# Changing a minibinder against an L7Ae family protein

The target is a ribosomal L7Ae/L30e/S12e/Gadd45 family protein from Candidatus Stercoripulliclostridium, possibly a single domain of it.

Target sequence: MKQSIIDLLSADKVIGLRQVNRGIGDDAIRCVLIAADTEERIRRELTALCRSRGVPVRFVPSKEELGKAVGIDVDCATVGILKVRSAVSANGLSTETK

Starting binder sequence: SRNMDKARILIHELKLSLAEVLKDDPGFAEEIASFFDDKMEKSKTAEEALVKISAYLKKVKAESSNPELKDLLQEYIEHIESFIQKIRNQ

Every structure and outcome described here is predicted by computation, and none is measured.

## Trial 1: K6H + K86R

What happens when the binder takes K6H in helix 1 and K86R in helix 4?

Result: The modelled interface improves, and this becomes the working design. K6 only grazes the target, whereas H6 packs against target I6, L9 and A69 and hydrogen-bonds to the A69 backbone. R86 keeps the salt bridge to target D7 and adds a hydrogen bond to target S10. Binder R2 also settles against A69. Either change, or both, could supply the gain.

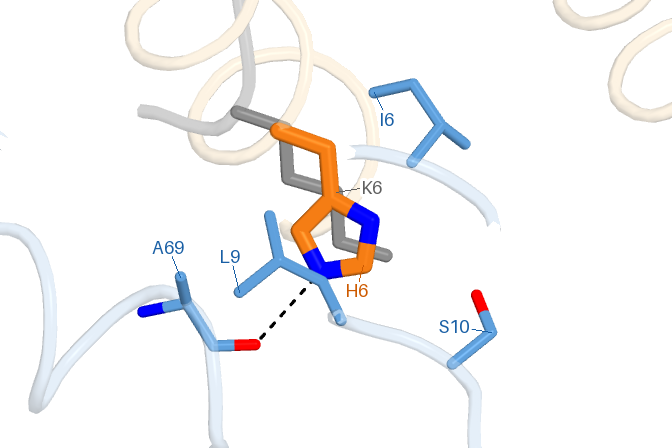
K6H is shown with target I6, L9, S10 and A69, with the old side chain gray, the new one orange and target residues blue. In every panel, a dashed line is a polar contact in that particular model; the text counts only contacts that most of the models share.

## Trial 2: Y76F

How does Y76F, in the binder's helix 4, affect the prediction?

Result: Computed binding goes down, so Y76 stays. Tyrosine hydrogen-bonds to target K2, while phenylalanine makes no stable contact. The two differ only by a hydroxyl, which suggests that this group holds the ring at the interface.

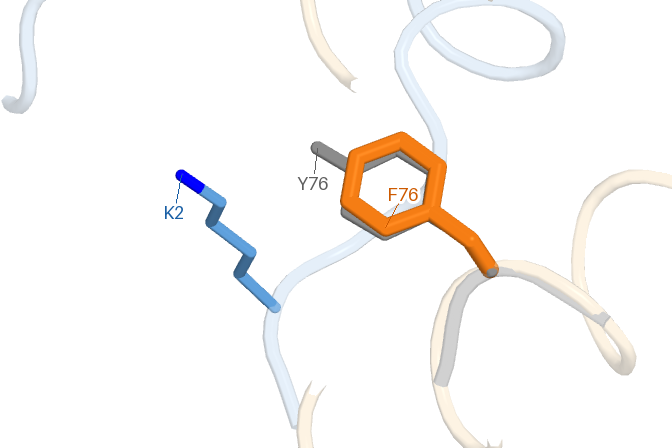
Y76F is shown with target K2.

## Trial 3: L10V

What follows from L10V in the binder's helix 1?

Result: The variant is a poorer predicted binder and is dropped. Both residues pack against target I5 and I6, so the contacts alone do not explain the loss. Valine is shorter and less suited to helices, and may fit this hydrophobic patch more loosely.

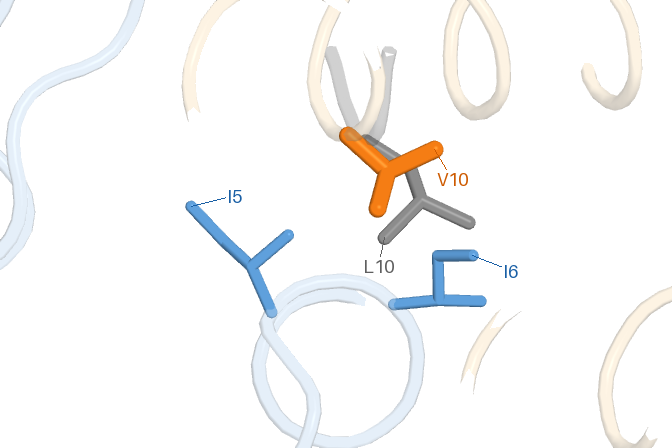
L10V is shown with target I5 and I6.

## Trial 4: E75K

What does reversing a charge in the binder's helix 4, with E75K, do?

Result: The change is computed to be unfavorable, and E75 remains. Lysine still touches target M1 but lacks glutamate's hydrogen bond to the target K2 backbone. Binder H79 loses its own bond to that backbone, and binder H6 loses contact with target I6. A positive charge may be unwelcome so close to K2.

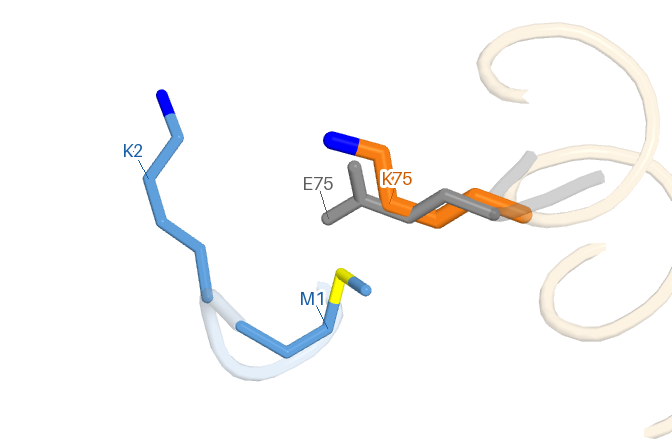
E75K is shown with target M1 and K2.

## Trial 5: R2H + L10E

How does the binder fare with R2H and L10E together in helix 1?

Result: Computed binding falls sharply, and neither change is kept. In the working design, R2 rests on target A69 and L10 on target I5 and I6, but the variant cannot be placed reliably. Burying a glutamate against isoleucines is a plausible cause, although R2H may contribute.

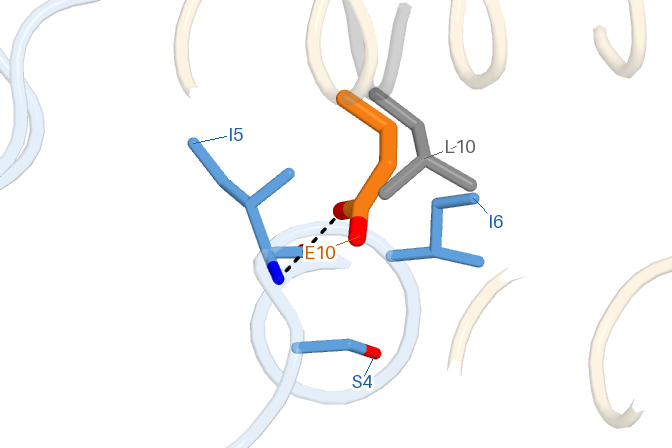
L10E is shown with target S4, I5 and I6.

## Trial 6: H12F

What comes of exchanging one ring for another with H12F in the binder's helix 1?

Result: The variant is a better predicted binder and becomes the working design. Histidine packs only against target P61, while phenylalanine also reaches target A36, F59 and V60. The larger, nonpolar ring probably covers this hydrophobic strand and its neighboring loops more fully.

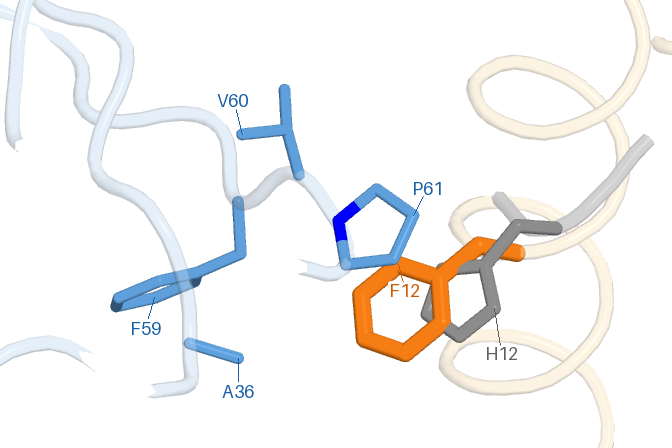
H12F is shown with target A36, F59, V60 and P61.

## Trial 7: L16I

Does L16I, in the binder's helix 1, make a difference?

Result: The modelled interface deteriorates, so L16 stays. Leucine brushes target F59, isoleucine makes no lasting contact, and binder F12 loses touch with target A36. Branching nearer the backbone may disturb how F12 sits, one helical turn away.

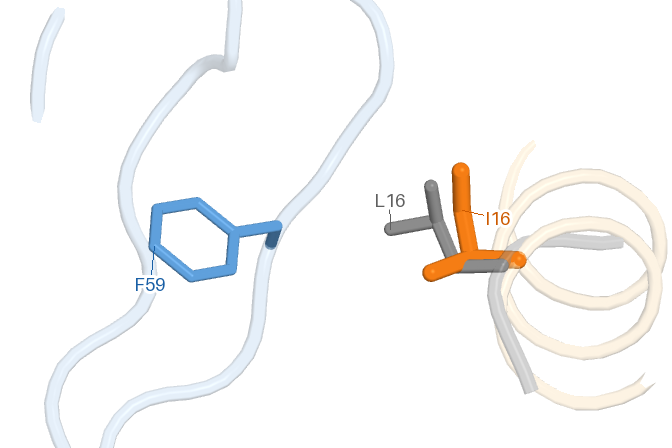
L16I is shown with target F59.

## Trial 8: F12I + E78K

What is the effect of F12I in the binder's helix 1 combined with E78K in helix 4?

Result: The pair is computed to be strongly unfavorable and is discarded. F12 covers target A36, F59, V60 and P61, and E78 lies against target M1, but the variant has no dependable binding position. Losing the ring could be responsible, as could adding positive charge near the start of the target chain.

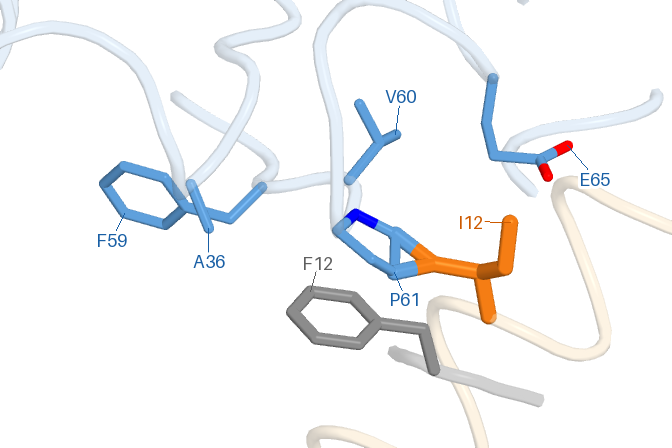
F12I is shown with target A36, F59, V60, P61 and E65.

## Trial 9: I9F

What happens when I9F puts an aromatic ring into the binder's helix 1?

Result: Computed binding is about the same, and I9 is retained. Both residues touch target L9, V60 and P61, but phenylalanine trades target I5 for E65, L66 and A69. Binder D5 gains a salt bridge to target K68, while binder E13 loses contact with I5. The gains and losses appear to cancel.

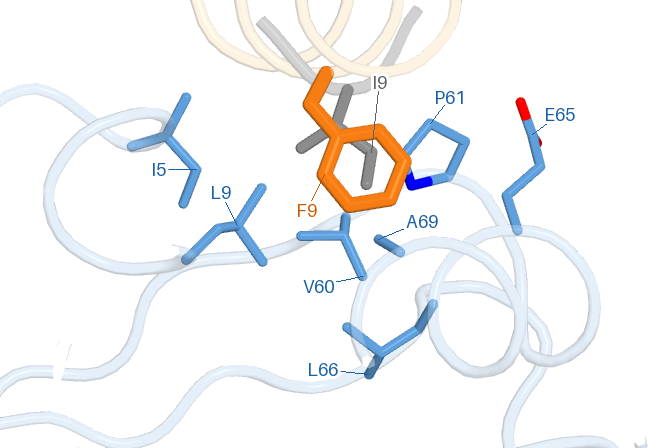
I9F is shown with target I5, L9, V60, P61, E65, L66 and A69.

## Trial 10: R2M

How does R2M, at the start of the binder's helix 1, turn out?

Result: The modelled interface is neither better nor worse, so R2 stays. Arginine only skims target A69 in this working design, and methionine skims target K68, A69 and G71. Binder F12 loses its contact with target A36 at no evident cost. Such a light touch probably leaves little to lose.

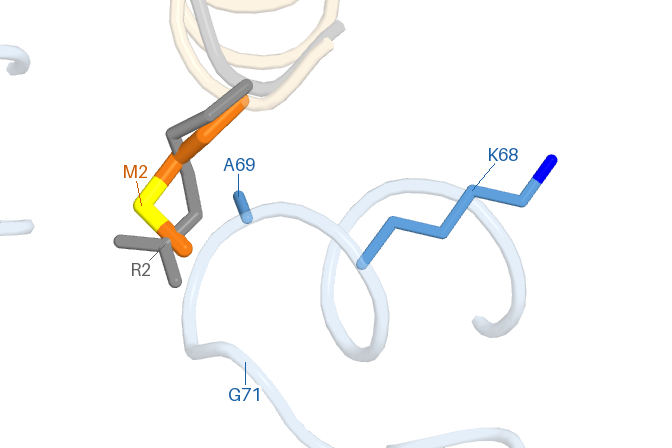
R2M is shown with target K68, A69 and G71.

## Trial 11: D5G + E13K

What follows when the binder's helix 1 takes both D5G and E13K?

Result: The variant is a much poorer predicted binder and is set aside. D5 lies against target K68, and E13 packs on target I5 and forms a salt bridge with target R58. With both replaced, no trustworthy complex emerges. Lysine may repel R58 and glycine may loosen the helix, but this trial cannot separate those effects.

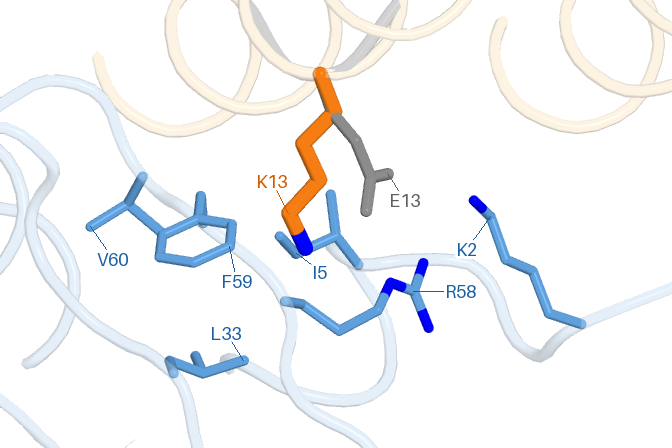
E13K is shown with target K2, I5, L33, R58, F59 and V60, with the variant laid onto the earlier design's pose.

## Trial 12: E75M

What does an uncharged side chain do in the binder's helix 4, with E75M?

Result: The change is computed to be roughly neutral and is not adopted. Methionine packs against target M1 and K2 as glutamate does, but the hydrogen bond to the K2 backbone disappears, as does binder Y76's bond to K2. Given the cost of Y76F, losing the latter harmlessly is surprising, and the contacts leave it unexplained.

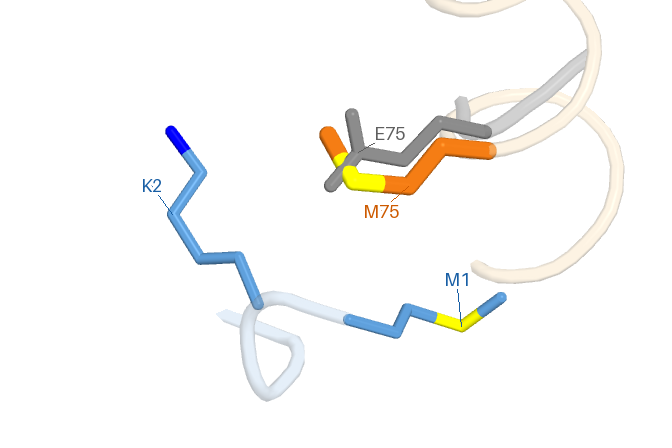
E75M is shown with target M1 and K2.

## Trial 13: H6L

How does the binder respond to H6L in helix 1?

Result: Computed binding rises markedly, making this the working design. Histidine touches target I6, L9 and A69 and hydrogen-bonds to the A69 backbone, whereas leucine packs only on I6. Meanwhile, binder R2 gains hydrogen bonds to the backbone of target K68 and A69. Leucine may suit the nonpolar surface and the helix better while freeing that backbone for R2. A residue can evidently help while touching less of the target.

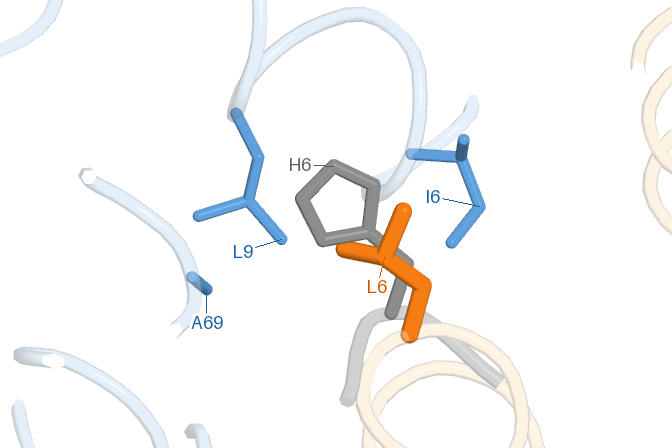
H6L is shown with target I6, L9 and A69.

## Trial 14: E75L

What comes of E75L in the binder's helix 4?

Result: Computed binding holds about steady, and E75 is kept. Leucine packs on target K2 but gives up target M1 and the backbone hydrogen bond. Binder Y76 also loses K2, and binder E78 loses M1. Contacts at this end of the target seem able to rearrange at little cost.

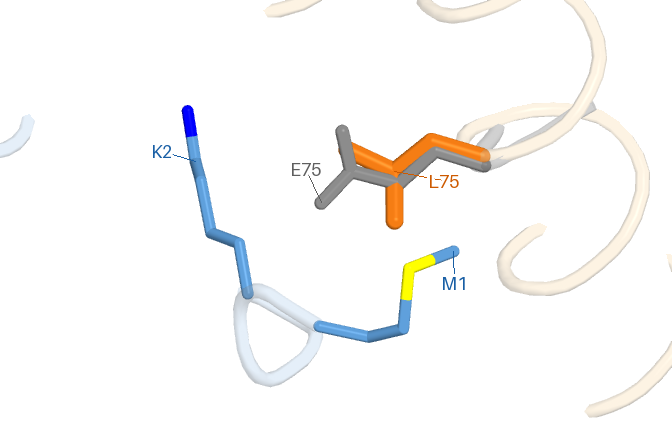
E75L is shown with target M1 and K2.

## Trial 15: S17W

What is the effect of a much larger side chain in the binder's helix 1, with S17W?

Result: The modelled interface deteriorates, so S17 remains. Serine scarcely reaches target K2, while tryptophan packs against it, and binder E75 switches from packing on K2 to a salt bridge. These contacts do not account for the decline, though the bulky ring may crowd the area.

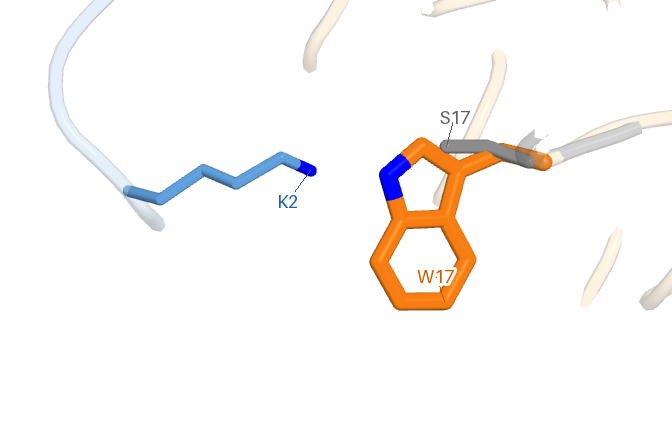
S17W is shown with target K2.

## Trial 16: E13W

How does E13W, in the binder's helix 1, affect the prediction?

Result: The change is computed to be highly unfavorable and is rejected. Glutamate packs on target I5 and pairs with target R58, while the tryptophan variant finds no convincing placement. This single change shows that the position is sensitive in itself. Like lysine earlier, tryptophan cannot form the salt bridge, and its bulk may add to the problem.

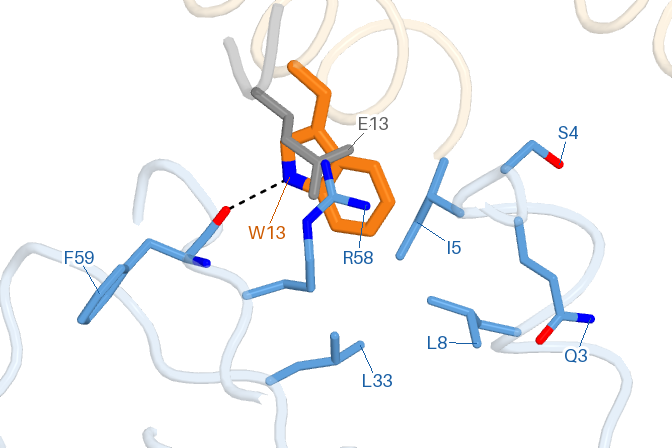
E13W is shown with target Q3, S4, I5, L8, L33, R58 and F59.

## Trial 17: F83V

What happens with F83V in the binder's helix 4?

Result: Computed binding drops steeply, and F83 stays. Valine still touches target I6, but binder L10 loses target I5, binder H79 shifts its packing from target K2 to M1, and binder D5 approaches the like-charged target E65. A new salt bridge from binder E13 to K2 does not compensate. The ring may help position both helices.

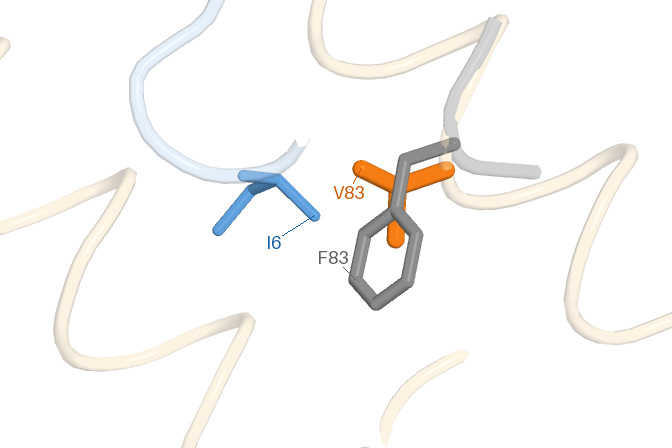
F83V is shown with target I6.

## Trial 18: E75V

How does the binder fare with E75V in helix 4?

Result: The variant is a comparable predicted binder, and the working design is unchanged. Valine makes no persistent contact, giving up glutamate's packing on target M1 and K2 and its backbone hydrogen bond. Those contacts therefore look dispensable, which points to positive charge as the likely trouble with E75K.

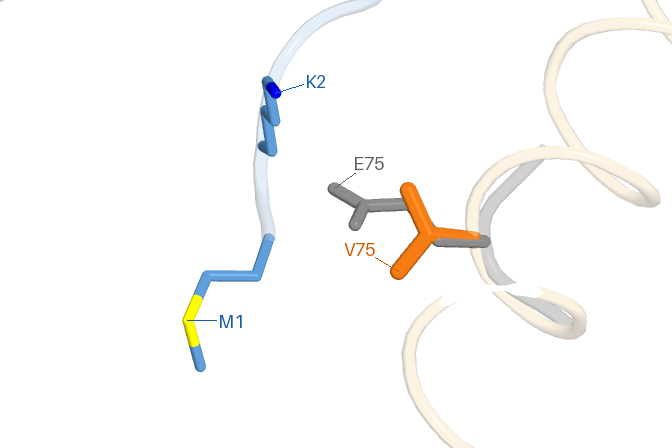
E75V is shown with target M1 and K2.

## Trial 19: F83I

What does F83I do in the binder's helix 4?

Result: The modelled interface deteriorates badly, so F83 is retained. Isoleucine keeps contact with target I6, and binder I9 now reaches it too. However, binder L10 again loses target I5, H79 stops packing on target K2, and R2 loses its bond to the target K68 backbone. As with valine, a smaller, branched side chain seems unable to provide the ring's support.

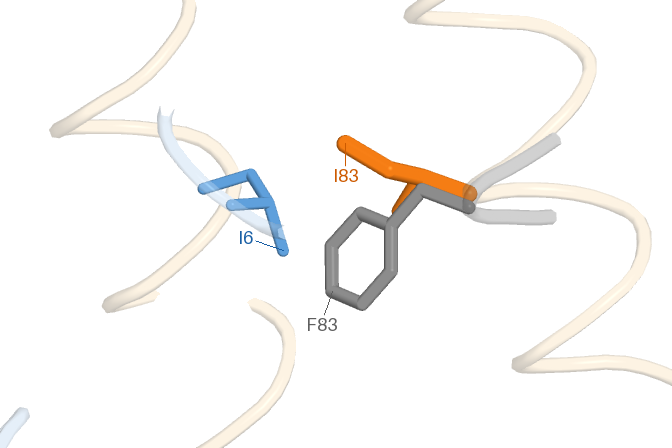
F83I is shown with target I6.

## The resulting design

The best design comes from trial 13 and carries K6L + H12F + K86R relative to the start. It is a much better predicted binder than the starting sequence, and its interface is modelled with confidence.

Final binder sequence: SRNMDLARILIFELKLSLAEVLKDDPGFAEEIASFFDDKMEKSKTAEEALVKISAYLKKVKAESSNPELKDLLQEYIEHIESFIQRIRNQ

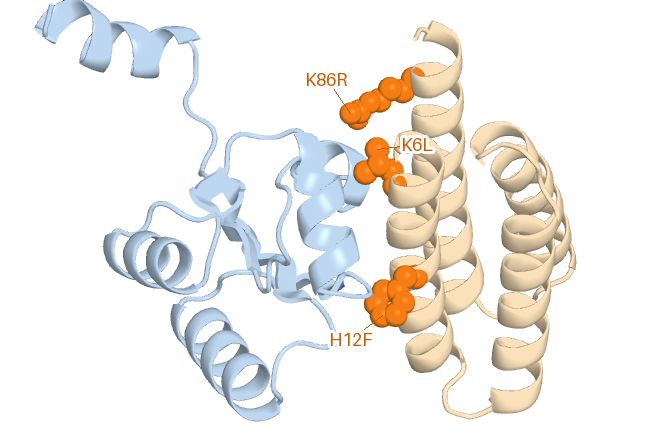
The whole final complex is shown with the target pale blue, the binder pale orange and the side chains that differ from the start as orange spheres.

## What this target wants from a binder

The predictions favor hydrophobic side chains of the right shape over target I5, I6 and L9. On the binder, that means leucine at 6 and 10, phenylalanine at 83, and isoleucine or phenylalanine at 9. They also favor phenylalanine at binder position 12, over target A36 and F59 to P61, with L16 beside it.

Among the binder's polar residues, the predictions favor E13 opposite target R58 and Y76 near target K2. Binder R2, H79 and R86 add bonds to the K68 and A69 backbone, the K2 backbone, and target D7 and S10, respectively, though their separate value is not established. Binder position 75 accepts glutamate, methionine, leucine or valine.

The predictions argue against valine at binder position 10, isoleucine at 16, either at 83, tryptophan at 13 or 17, phenylalanine at 76 and lysine at 75. The pairs R2H + L10E, F12I + E78K and D5G + E13K are also strongly disfavored, although the blame within each pair remains uncertain.